Side-chain changes in a minibinder against a TerB family protein

The target was a TerB family tellurite resistance protein from the Bacteroidota/Chlorobiota group, or possibly one domain of it: MKINVIDGSNYFKGLLLLIRKDKEITEEEVALMKRIGRKLGFDPEFCDDAVREILDNQYIVDEPPIFSSKELAYRFIKDGIKLAFSDARLHPFEEQWLKHTAEKNGIDPGIFSDELKKVFDRNFSSSRLEIDDISIEF

The starting binder was a helical minibinder of 68 residues: SKAEIAELYIPGEFLVDTFENKGTVPKARVERVKNSLERLLAEEELIESDERDVKKTIQQLKETIKKL

Predicted complex (target, then binder):
């Protein structure tokens, strides 16, 4: 899937906002965000700075991302749910934020619930993400 | 490059949020964002872009920097 640079930026920022809600940010989550940023074509130093800023700056607004397509938003929700389950827990703040993000992108609440159940019933430690099949069109 | 657009866009939004919610932004951060913006505006890629959201974000960033 090819996406524009703004959609790619909002995808990256949105995942950063999500992991910020988890007070115990793991080294694995940091490495994952760096991998995602490199996949999207961002400089490694930029990725480091973005991760540090989102975690340390409480004044950054926690606004749900809005994507140019429902298909991209659906992929974002799938990735968000996988990340939220990374420690075999789903924090209420992460679930509520993802549900709200889905609604703002026109994703049916039933579809959101179905994706939660799929991840709960599967292997929580899956390393494959939807973003692995996404690239920014330059 | 379009990667440079994202590398302005994200820190630009962080700067706007910080200014709007805190009222101040560290001068070093303002200067880094200003330098990135000036460099990107000098490139033909932005001039050739019809991306409405990019232009809107840049205008908002310019207005926020003016207030700093």
């Amino acid at each position: 899937m090819k996406i524009n640079v703004i959609d790619g930026s909002n995808y990256f920022k949105g995942l950063l906002l999500l992991i910020r809600k988890d007070k115990e940010i793991t080294e694995e989550e940091v490495a994952l965000m760096k991998r995602i940023g490199r996949k999207l074509g961002f400089d490694p130093e930029f990725c480091d700075d973005a991760v540090r800023e989102i975690l340390d700056n409480q004044y950054i607004v926690d606004e749900p991302p809005i994507f140019s397509s429902k298909e991209l938003a659906y992929r974002f929700i799938k990735d968000g749910i996988k990340l939220a389950f990374s420690d075999a827990r789903l924090h209420p703040f992460e679930e509520q934020w993802l549900k709200h993000t889905a609604e703002k992108n026109g994703i049916d609440p039933g579809i959101f619930s179905d994706e939660l159940k799929k991840v709960f019933d599967r292997n929580f430690s899956s390393s494959r993400l939807e973003i692995d099949d996404i690239s920014i069109e330059f | 490059s379009k990667a440079e657009i994202a590398e302005l866009y994200i820190p630009g939004e962080f700067l706007v949020d910080t200014f709007e919610n805190k009222g101040t932004v560290p001068k070093a951060r303002v200067e880094r964002v200003k330098n990135s913006l000036e460099r990107l505006l000098a490139e033909e890629e932005l001039i050739e872009s019809d991306e409405r959201d990019v232009k809107k974000t840049i205008q908002q960033l310019k207005e926020t920097i003016k207030k700093l």

The binder's first helix lay along an extended site. Its beginning met target V5, F42 and F138, its middle crossed target S9, K13 and F46, and its far end reached the target loop carrying N57, Y59, I60 and V61. The second helix formed a salt bridge to target E53, and the third rested against target I6.

All structures and outcomes here were predicted by computation, and none was checked by experiment. Each mutant was made from the best design so far, called the baseline, and compared with it. Target residues are always marked as such; all others belong to the binder.

Think of I10A as a large upgrade to predicted binding. In the middle of the first helix, isoleucine had pressed against target S9 and F46, and the much smaller alanine still reached target F46. Binder I47 and D50 now met target N4, and D50 also met target I6, while Y9 lost touch with target S9 and N10, and R29 lost its salt bridge to target E53. Removing bulk may have let the binder settle into a better position. I10A entered the baseline.

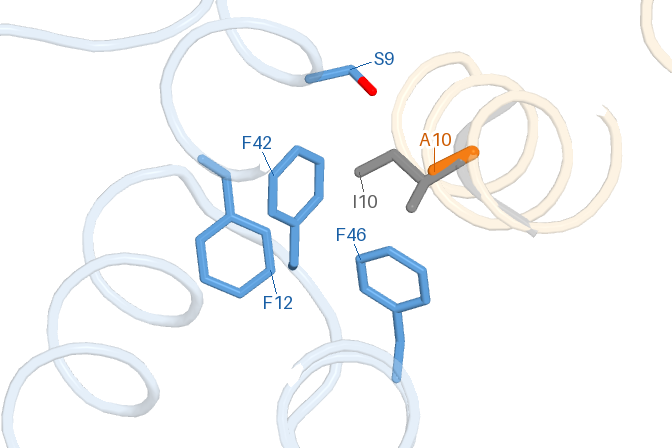
I10A beside target S9, F12, F42 and F46, with the old side chain in gray, the new one in orange and target residues in blue. The close-ups each come from a single predicted structure, whose polar contacts are dashed; a bond that most other predictions lack is treated as absent in the text.

Relative to the baseline, D17V+D53V seemed to strongly disfavor complex formation in the model. D17, in the first helix, had lain against target I60 and V61 and hydrogen-bonded to the latter's backbone, while D53, in the third, had touched target I6. The mutant could not be placed reliably on the target. A valine side chain cannot hydrogen-bond, which may have mattered at position 17, but neither mutation could be blamed alone. Both were dropped.

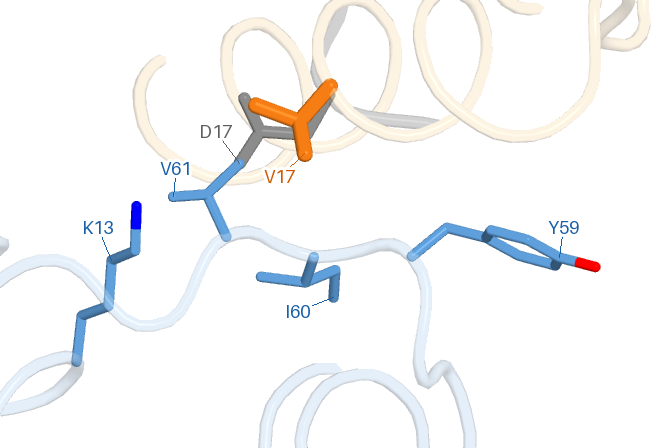
D17V laid onto the earlier design's pose, with target K13, Y59, I60 and V61.

The E7T variant's predicted grip on the target was far looser than before. From the first helix, E7 had hydrogen-bonded to the backbone of target D43 and rested on target F46. With threonine, no dependable complex emerged. Its short, branched side chain probably could not span the distance to that backbone, and E7 stayed.

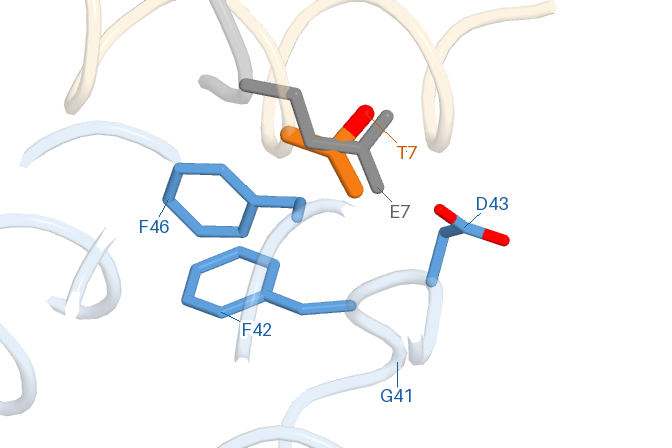
E7T near target G41, F42, D43 and F46.

Engineered into the baseline, D50N greatly loosened modelled binding. D50, in the third helix, had sat against target N4 and I6 and hydrogen-bonded to the backbone of target V5. Asparagine is almost the same size, yet it left the binder's position uncertain. It removes the charge and replaces an accepting oxygen with a donor group, so the site may have needed the carboxylate itself. D50 was kept.

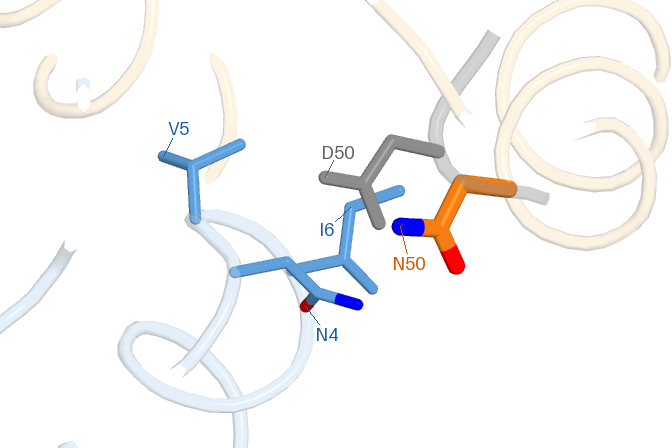
D50N with target N4, V5 and I6.

N21I, within the binding region, was predicted to disfavor binding heavily. Near the end of the first helix, N21 had both leaned on target Y59 and hydrogen-bonded to its backbone. The mutant gave no trustworthy arrangement to inspect. Although isoleucine can lie against an aromatic ring, its side chain has no polar group, and that lack was a plausible cause. The mutation was discarded.

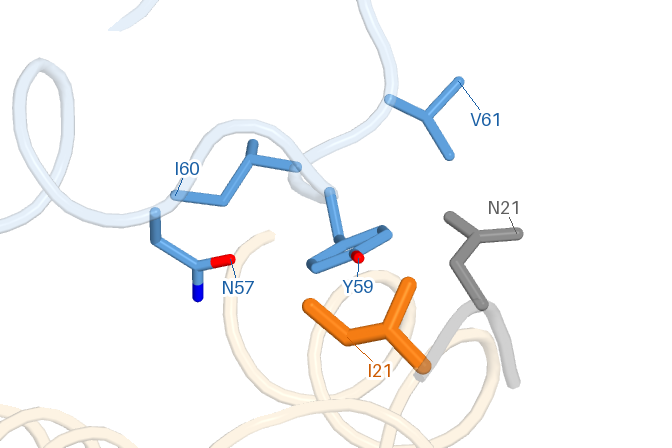
N21I beside target N57, Y59, I60 and V61.

Y9M amounted to a large downgrade in computed binding. The tyrosine, in the first helix, had covered target I6, whereas the methionine mutant found no well-defined place on the target. Both residues offer nonpolar surface, but a flexible chain may have been a poor substitute for a broad, rigid ring. Y9 remained.

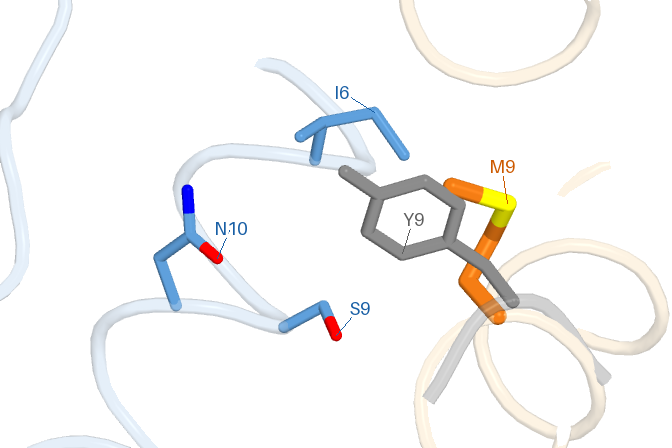
Y9M superimposed on the earlier design's pose, with target I6, S9 and N10.

Compared with the baseline, P11Q appeared to favor the predicted complex. Proline and glutamine both touched target F46, and the changes lay earlier in the first helix: I5 and A6 gained contact with target V5, A3 traded target F138 for target G41, and A10 slipped off target F46. Proline lacks the backbone NH that a helix uses for hydrogen bonding, so replacing it may have allowed a more regular helix. P11Q joined I10A in the baseline.

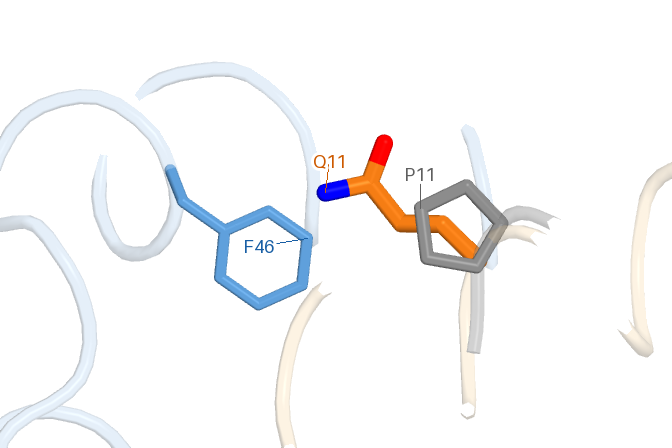
P11Q next to target F46.

The E7I variant's hold on the target was computed to be much weaker. In this baseline, E7 lay across target F42 and F46 while bonding to the backbone of target D43. Isoleucine might have suited the rings, but the mutant could not be positioned with confidence. As with threonine, the likely shortcomings were limited reach and the missing carboxylate. E7 was retained.

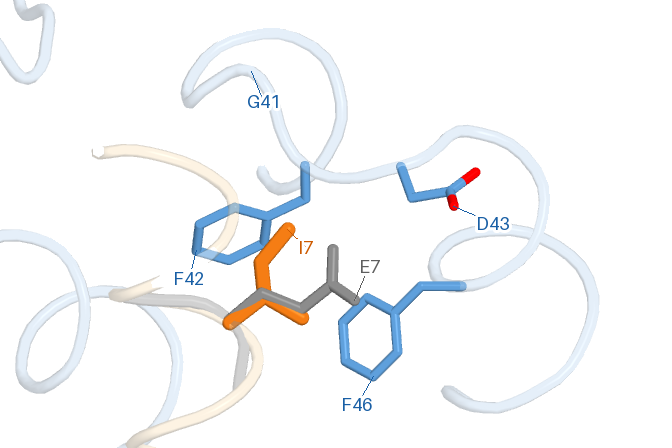
E7I laid onto the earlier design's pose, with target G41, F42, D43 and F46.

Built into the baseline, L15A tightened predicted binding. Neither residue at this first-helix position made lasting contact with the target. However, neighbouring F14 exchanged target L16 for target A50, A10 regained target F46 while losing a backbone hydrogen bond to target S9, and A6 left target V5. The effect was presumably indirect, and the contacts did not establish its cause. L15A was carried forward with I10A+P11Q.

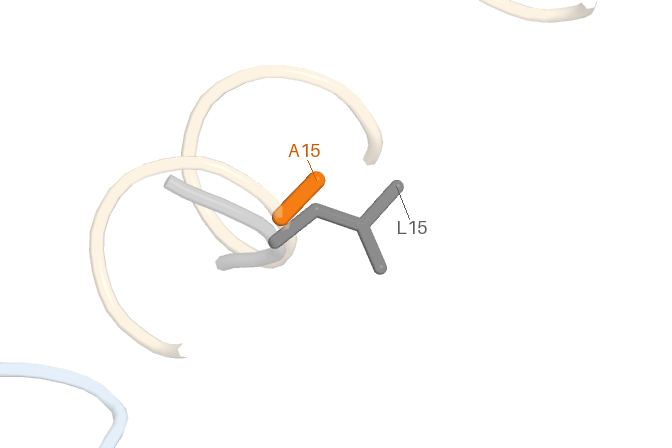
L15A, with no target residue close enough to be drawn.

At the start of the binding helix, A3F strongly disfavored modelled binding. The alanine had nestled among target G41, F42 and F138, and with phenylalanine no reliable bound structure was found. Aromatic neighbours can make an extra ring look attractive, but this space probably had room for little more than a methyl group. A3 stayed.

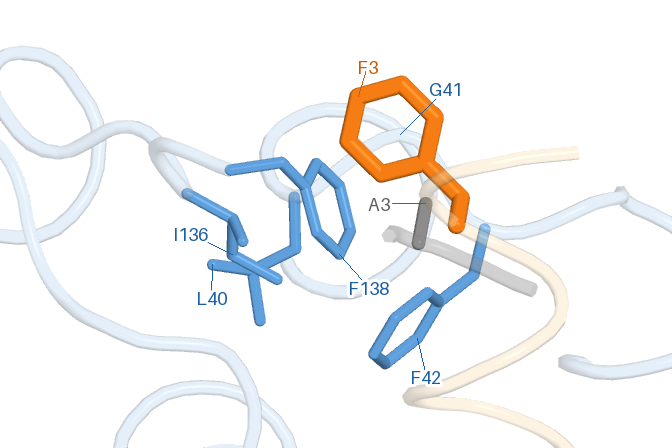
A3F among target L40, G41, F42, I136 and F138.

Think of F14G as a severe downgrade to expected binding. From the first helix, F14 had filled a patch formed by target K13, A50, E53, I54 and I60, where even the charged residues offer nonpolar stems. With glycine, the binder's placement became uncertain. Removing the ring probably left this patch uncovered, and glycine may also have weakened the helix. The baseline was unchanged.

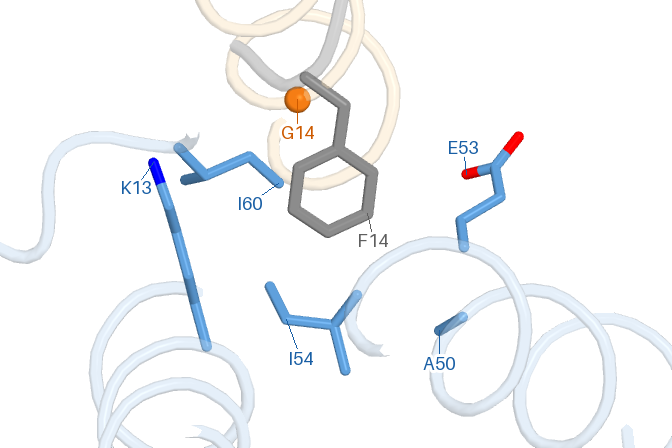
F14G with target K13, A50, E53, I54 and I60.

Relative to the baseline, F14Y was predicted to disfavor complex formation. Tyrosine kept the contacts with target K13, E53 and I60 but lost those with target A50 and I54. A10 also left target F46, and new contacts elsewhere, including I47 with target F138, did not compensate. The penalty was smaller than for glycine, suggesting that the ring was useful but its added hydroxyl fitted the nonpolar patch poorly. F14 was kept.

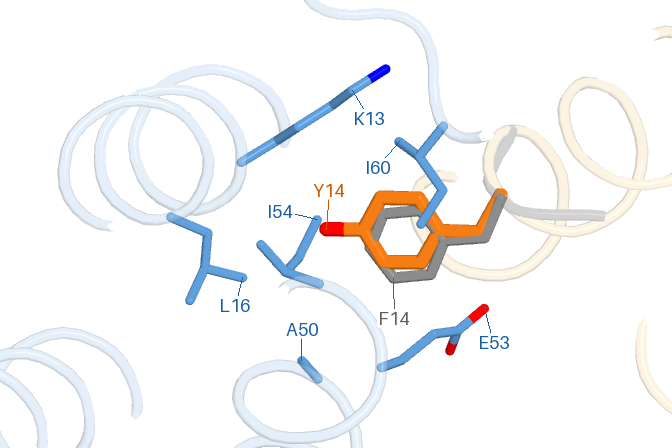
F14Y with target K13, L16, A50, E53, I54 and I60.

The N21V variant's modelled grip was far looser than the baseline's. Valine still touched target Y59, but the hydrogen bond to that residue's backbone disappeared. Elsewhere, F14 lost target I54 and Y9 gained target S9. Together with N21I, this suggested that nonpolar contact could not replace the asparagine's hydrogen bond. The mutation was set aside.

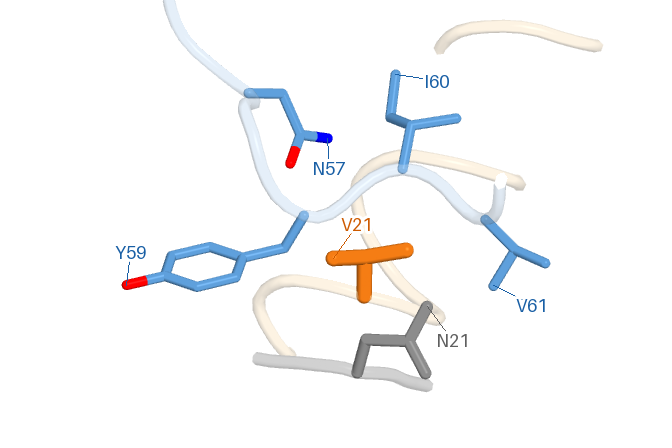
N21V beside target N57, Y59, I60 and V61.

Introduced into the baseline, D17E sharply loosened computed binding. Glutamate preserved the contacts with target I60 and V61, including the backbone hydrogen bond, and even added a salt bridge to target K13. Farther away, A3 lost target F42 and A6 gained target V5. These contacts did not explain so large a setback, though the longer side chain may have strained the fit. D17 remained.

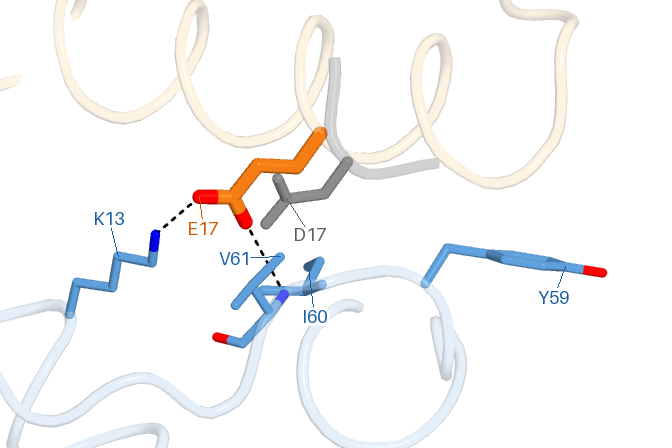
D17E near target K13, Y59, I60 and V61.

D50F, in the binding portion of the third helix, greatly disfavored predicted binding. Aspartate had fitted against target N4 and I6 and bonded to the backbone of target V5, while the mutant yielded no convincing complex. Phenylalanine is bulky, but the similarly poor result with asparagine pointed to the lost carboxylate as a shared cause. D50 again stayed.

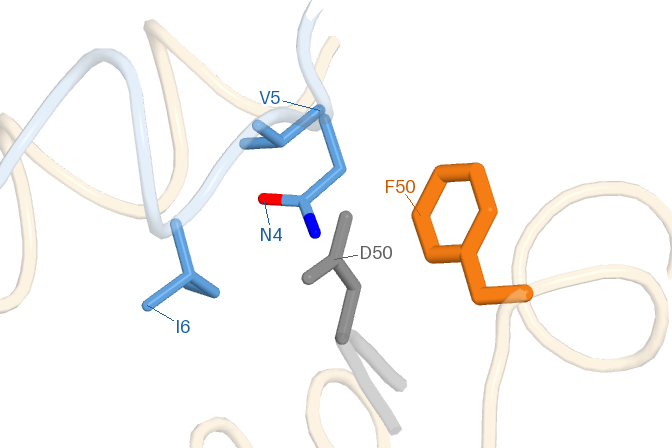
D50F overlaid on the earlier design's pose, with target N4, V5 and I6.

K22G was a large downgrade to modelled binding. At the end of the first helix, lysine had rested on target Y59, which glycine only grazed. I47 and D50 also lost their packing against target N4, and A10 left target F46, despite new contacts with target V5 and S9. The long lysine stem may have helped hold the tyrosine ring, or glycine may have frayed the helix end. K22 was retained.

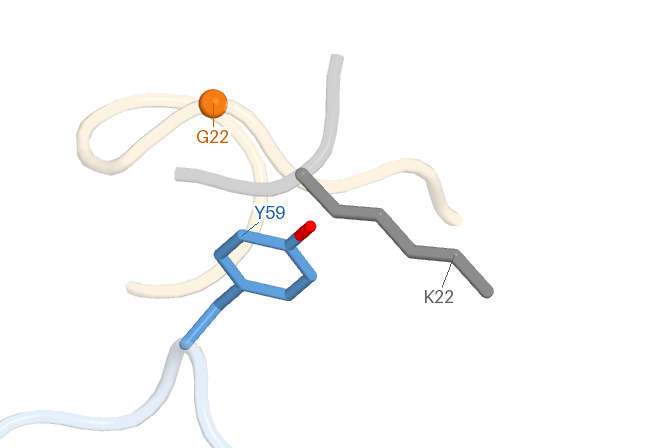
K22G next to target Y59.

Against the baseline, K2R+E13N seemed to disfavor complex formation in the prediction. Both positions lay in the first helix. Arginine kept the lysine's contacts with target V5 and F138 and added a hydrogen bond to the backbone of target E137. E13 had formed a salt bridge with target K13, which the shorter, neutral asparagine scarcely reached. That loss was the more obvious suspect, but the mutations came together, and the pair was not adopted.

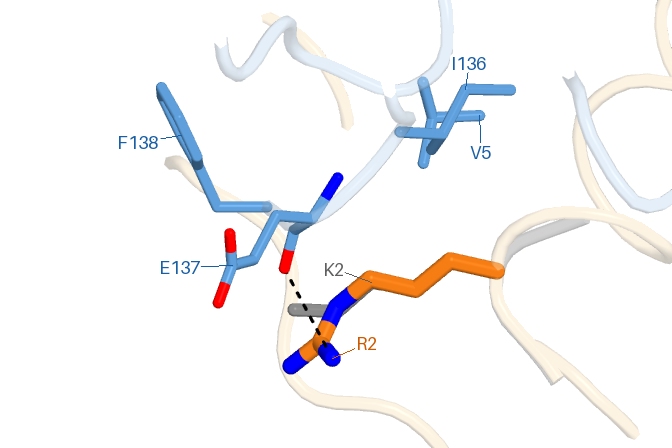
K2R with target V5, I136, E137 and F138.

The E7N variant's grip was predicted to be much looser than before. E7 had lain on target F42 and F46 and bonded to the backbone of target D43, close to that residue's own negative charge. A neutral amide could have eased the repulsion, yet the mutant had no dependable position on the target. Threonine, isoleucine and asparagine are all shorter than glutamate and uncharged, so length, charge or both may have mattered. E7 stayed.

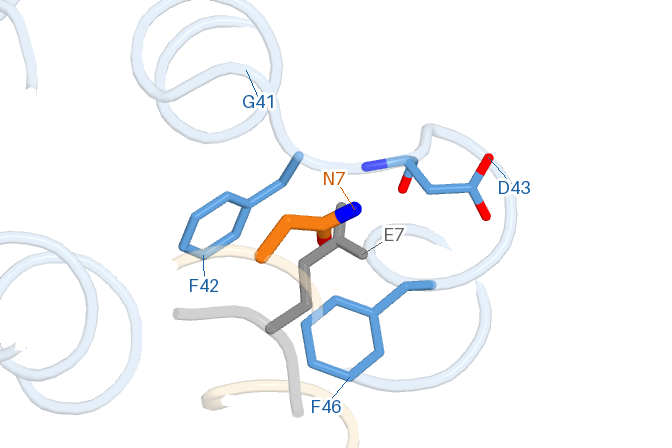
E7N near target G41, F42, D43 and F46.

Engineered into the baseline, K2R+I5V tightened predicted binding. At the start of the first helix, arginine touched target V5 and F138 as lysine had, and the binder's new valine touched target V5 as isoleucine had. The gains lay elsewhere: I47, in a loop, met target F138, and D50 formed hydrogen bonds to target N4 and the backbone of target I6. Trimming position 5 may have let this region sit closer, although neither mutation was tested alone. Both were carried forward.

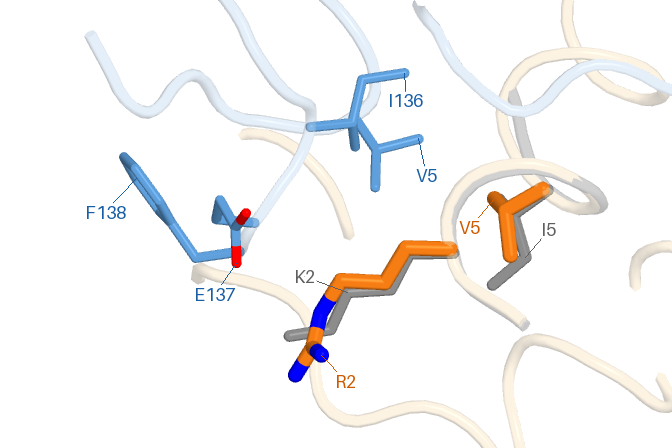
K2R+I5V with target V5, I136, E137 and F138.

The best design overall was K2R+I5V+I10A+P11Q+L15A, with a confidently modelled interface and far better predicted binding than the start: SRAEVAELYAQGEFAVDTFENKGTVPKARVERVKNSLERLLAEEELIESDERDVKKTIQQLKETIKKL

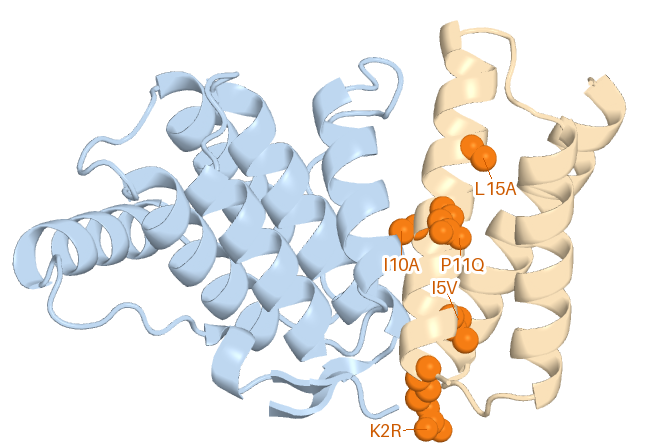
The whole final complex, with the target in pale blue, the binder in pale orange and side chains that differ from the start as orange spheres.

For this target, the predictions favored a first helix that combined close nonpolar packing with hydrogen bonds to the target's backbone. The packing called for phenylalanine at 14 against target A50, I54 and I60, tyrosine at 9 over target I6, and a long side chain such as lysine at 22 against target Y59. Small alanines were preferred at 3 and 10, and at 15 outside the contact surface, while glutamine was preferred to proline at 11. Arginine at 2 and valine at 5 were favored as a pair.

The favored polar anchors were E7, D17, N21 and the third helix's D50, reaching the backbones of target D43, V61, Y59 and V5 respectively. The salt bridge from E13 to target K13 was probably worth keeping too. The predictions argued against bulk at 3 or 10, a hydroxyl on the ring at 14, glycine at 14 or 22, and nonpolar replacements for the anchors. Even changes as conservative as D17E and D50N carried large predicted penalties, so the anchors appeared to need both their length and their chemistry preserved.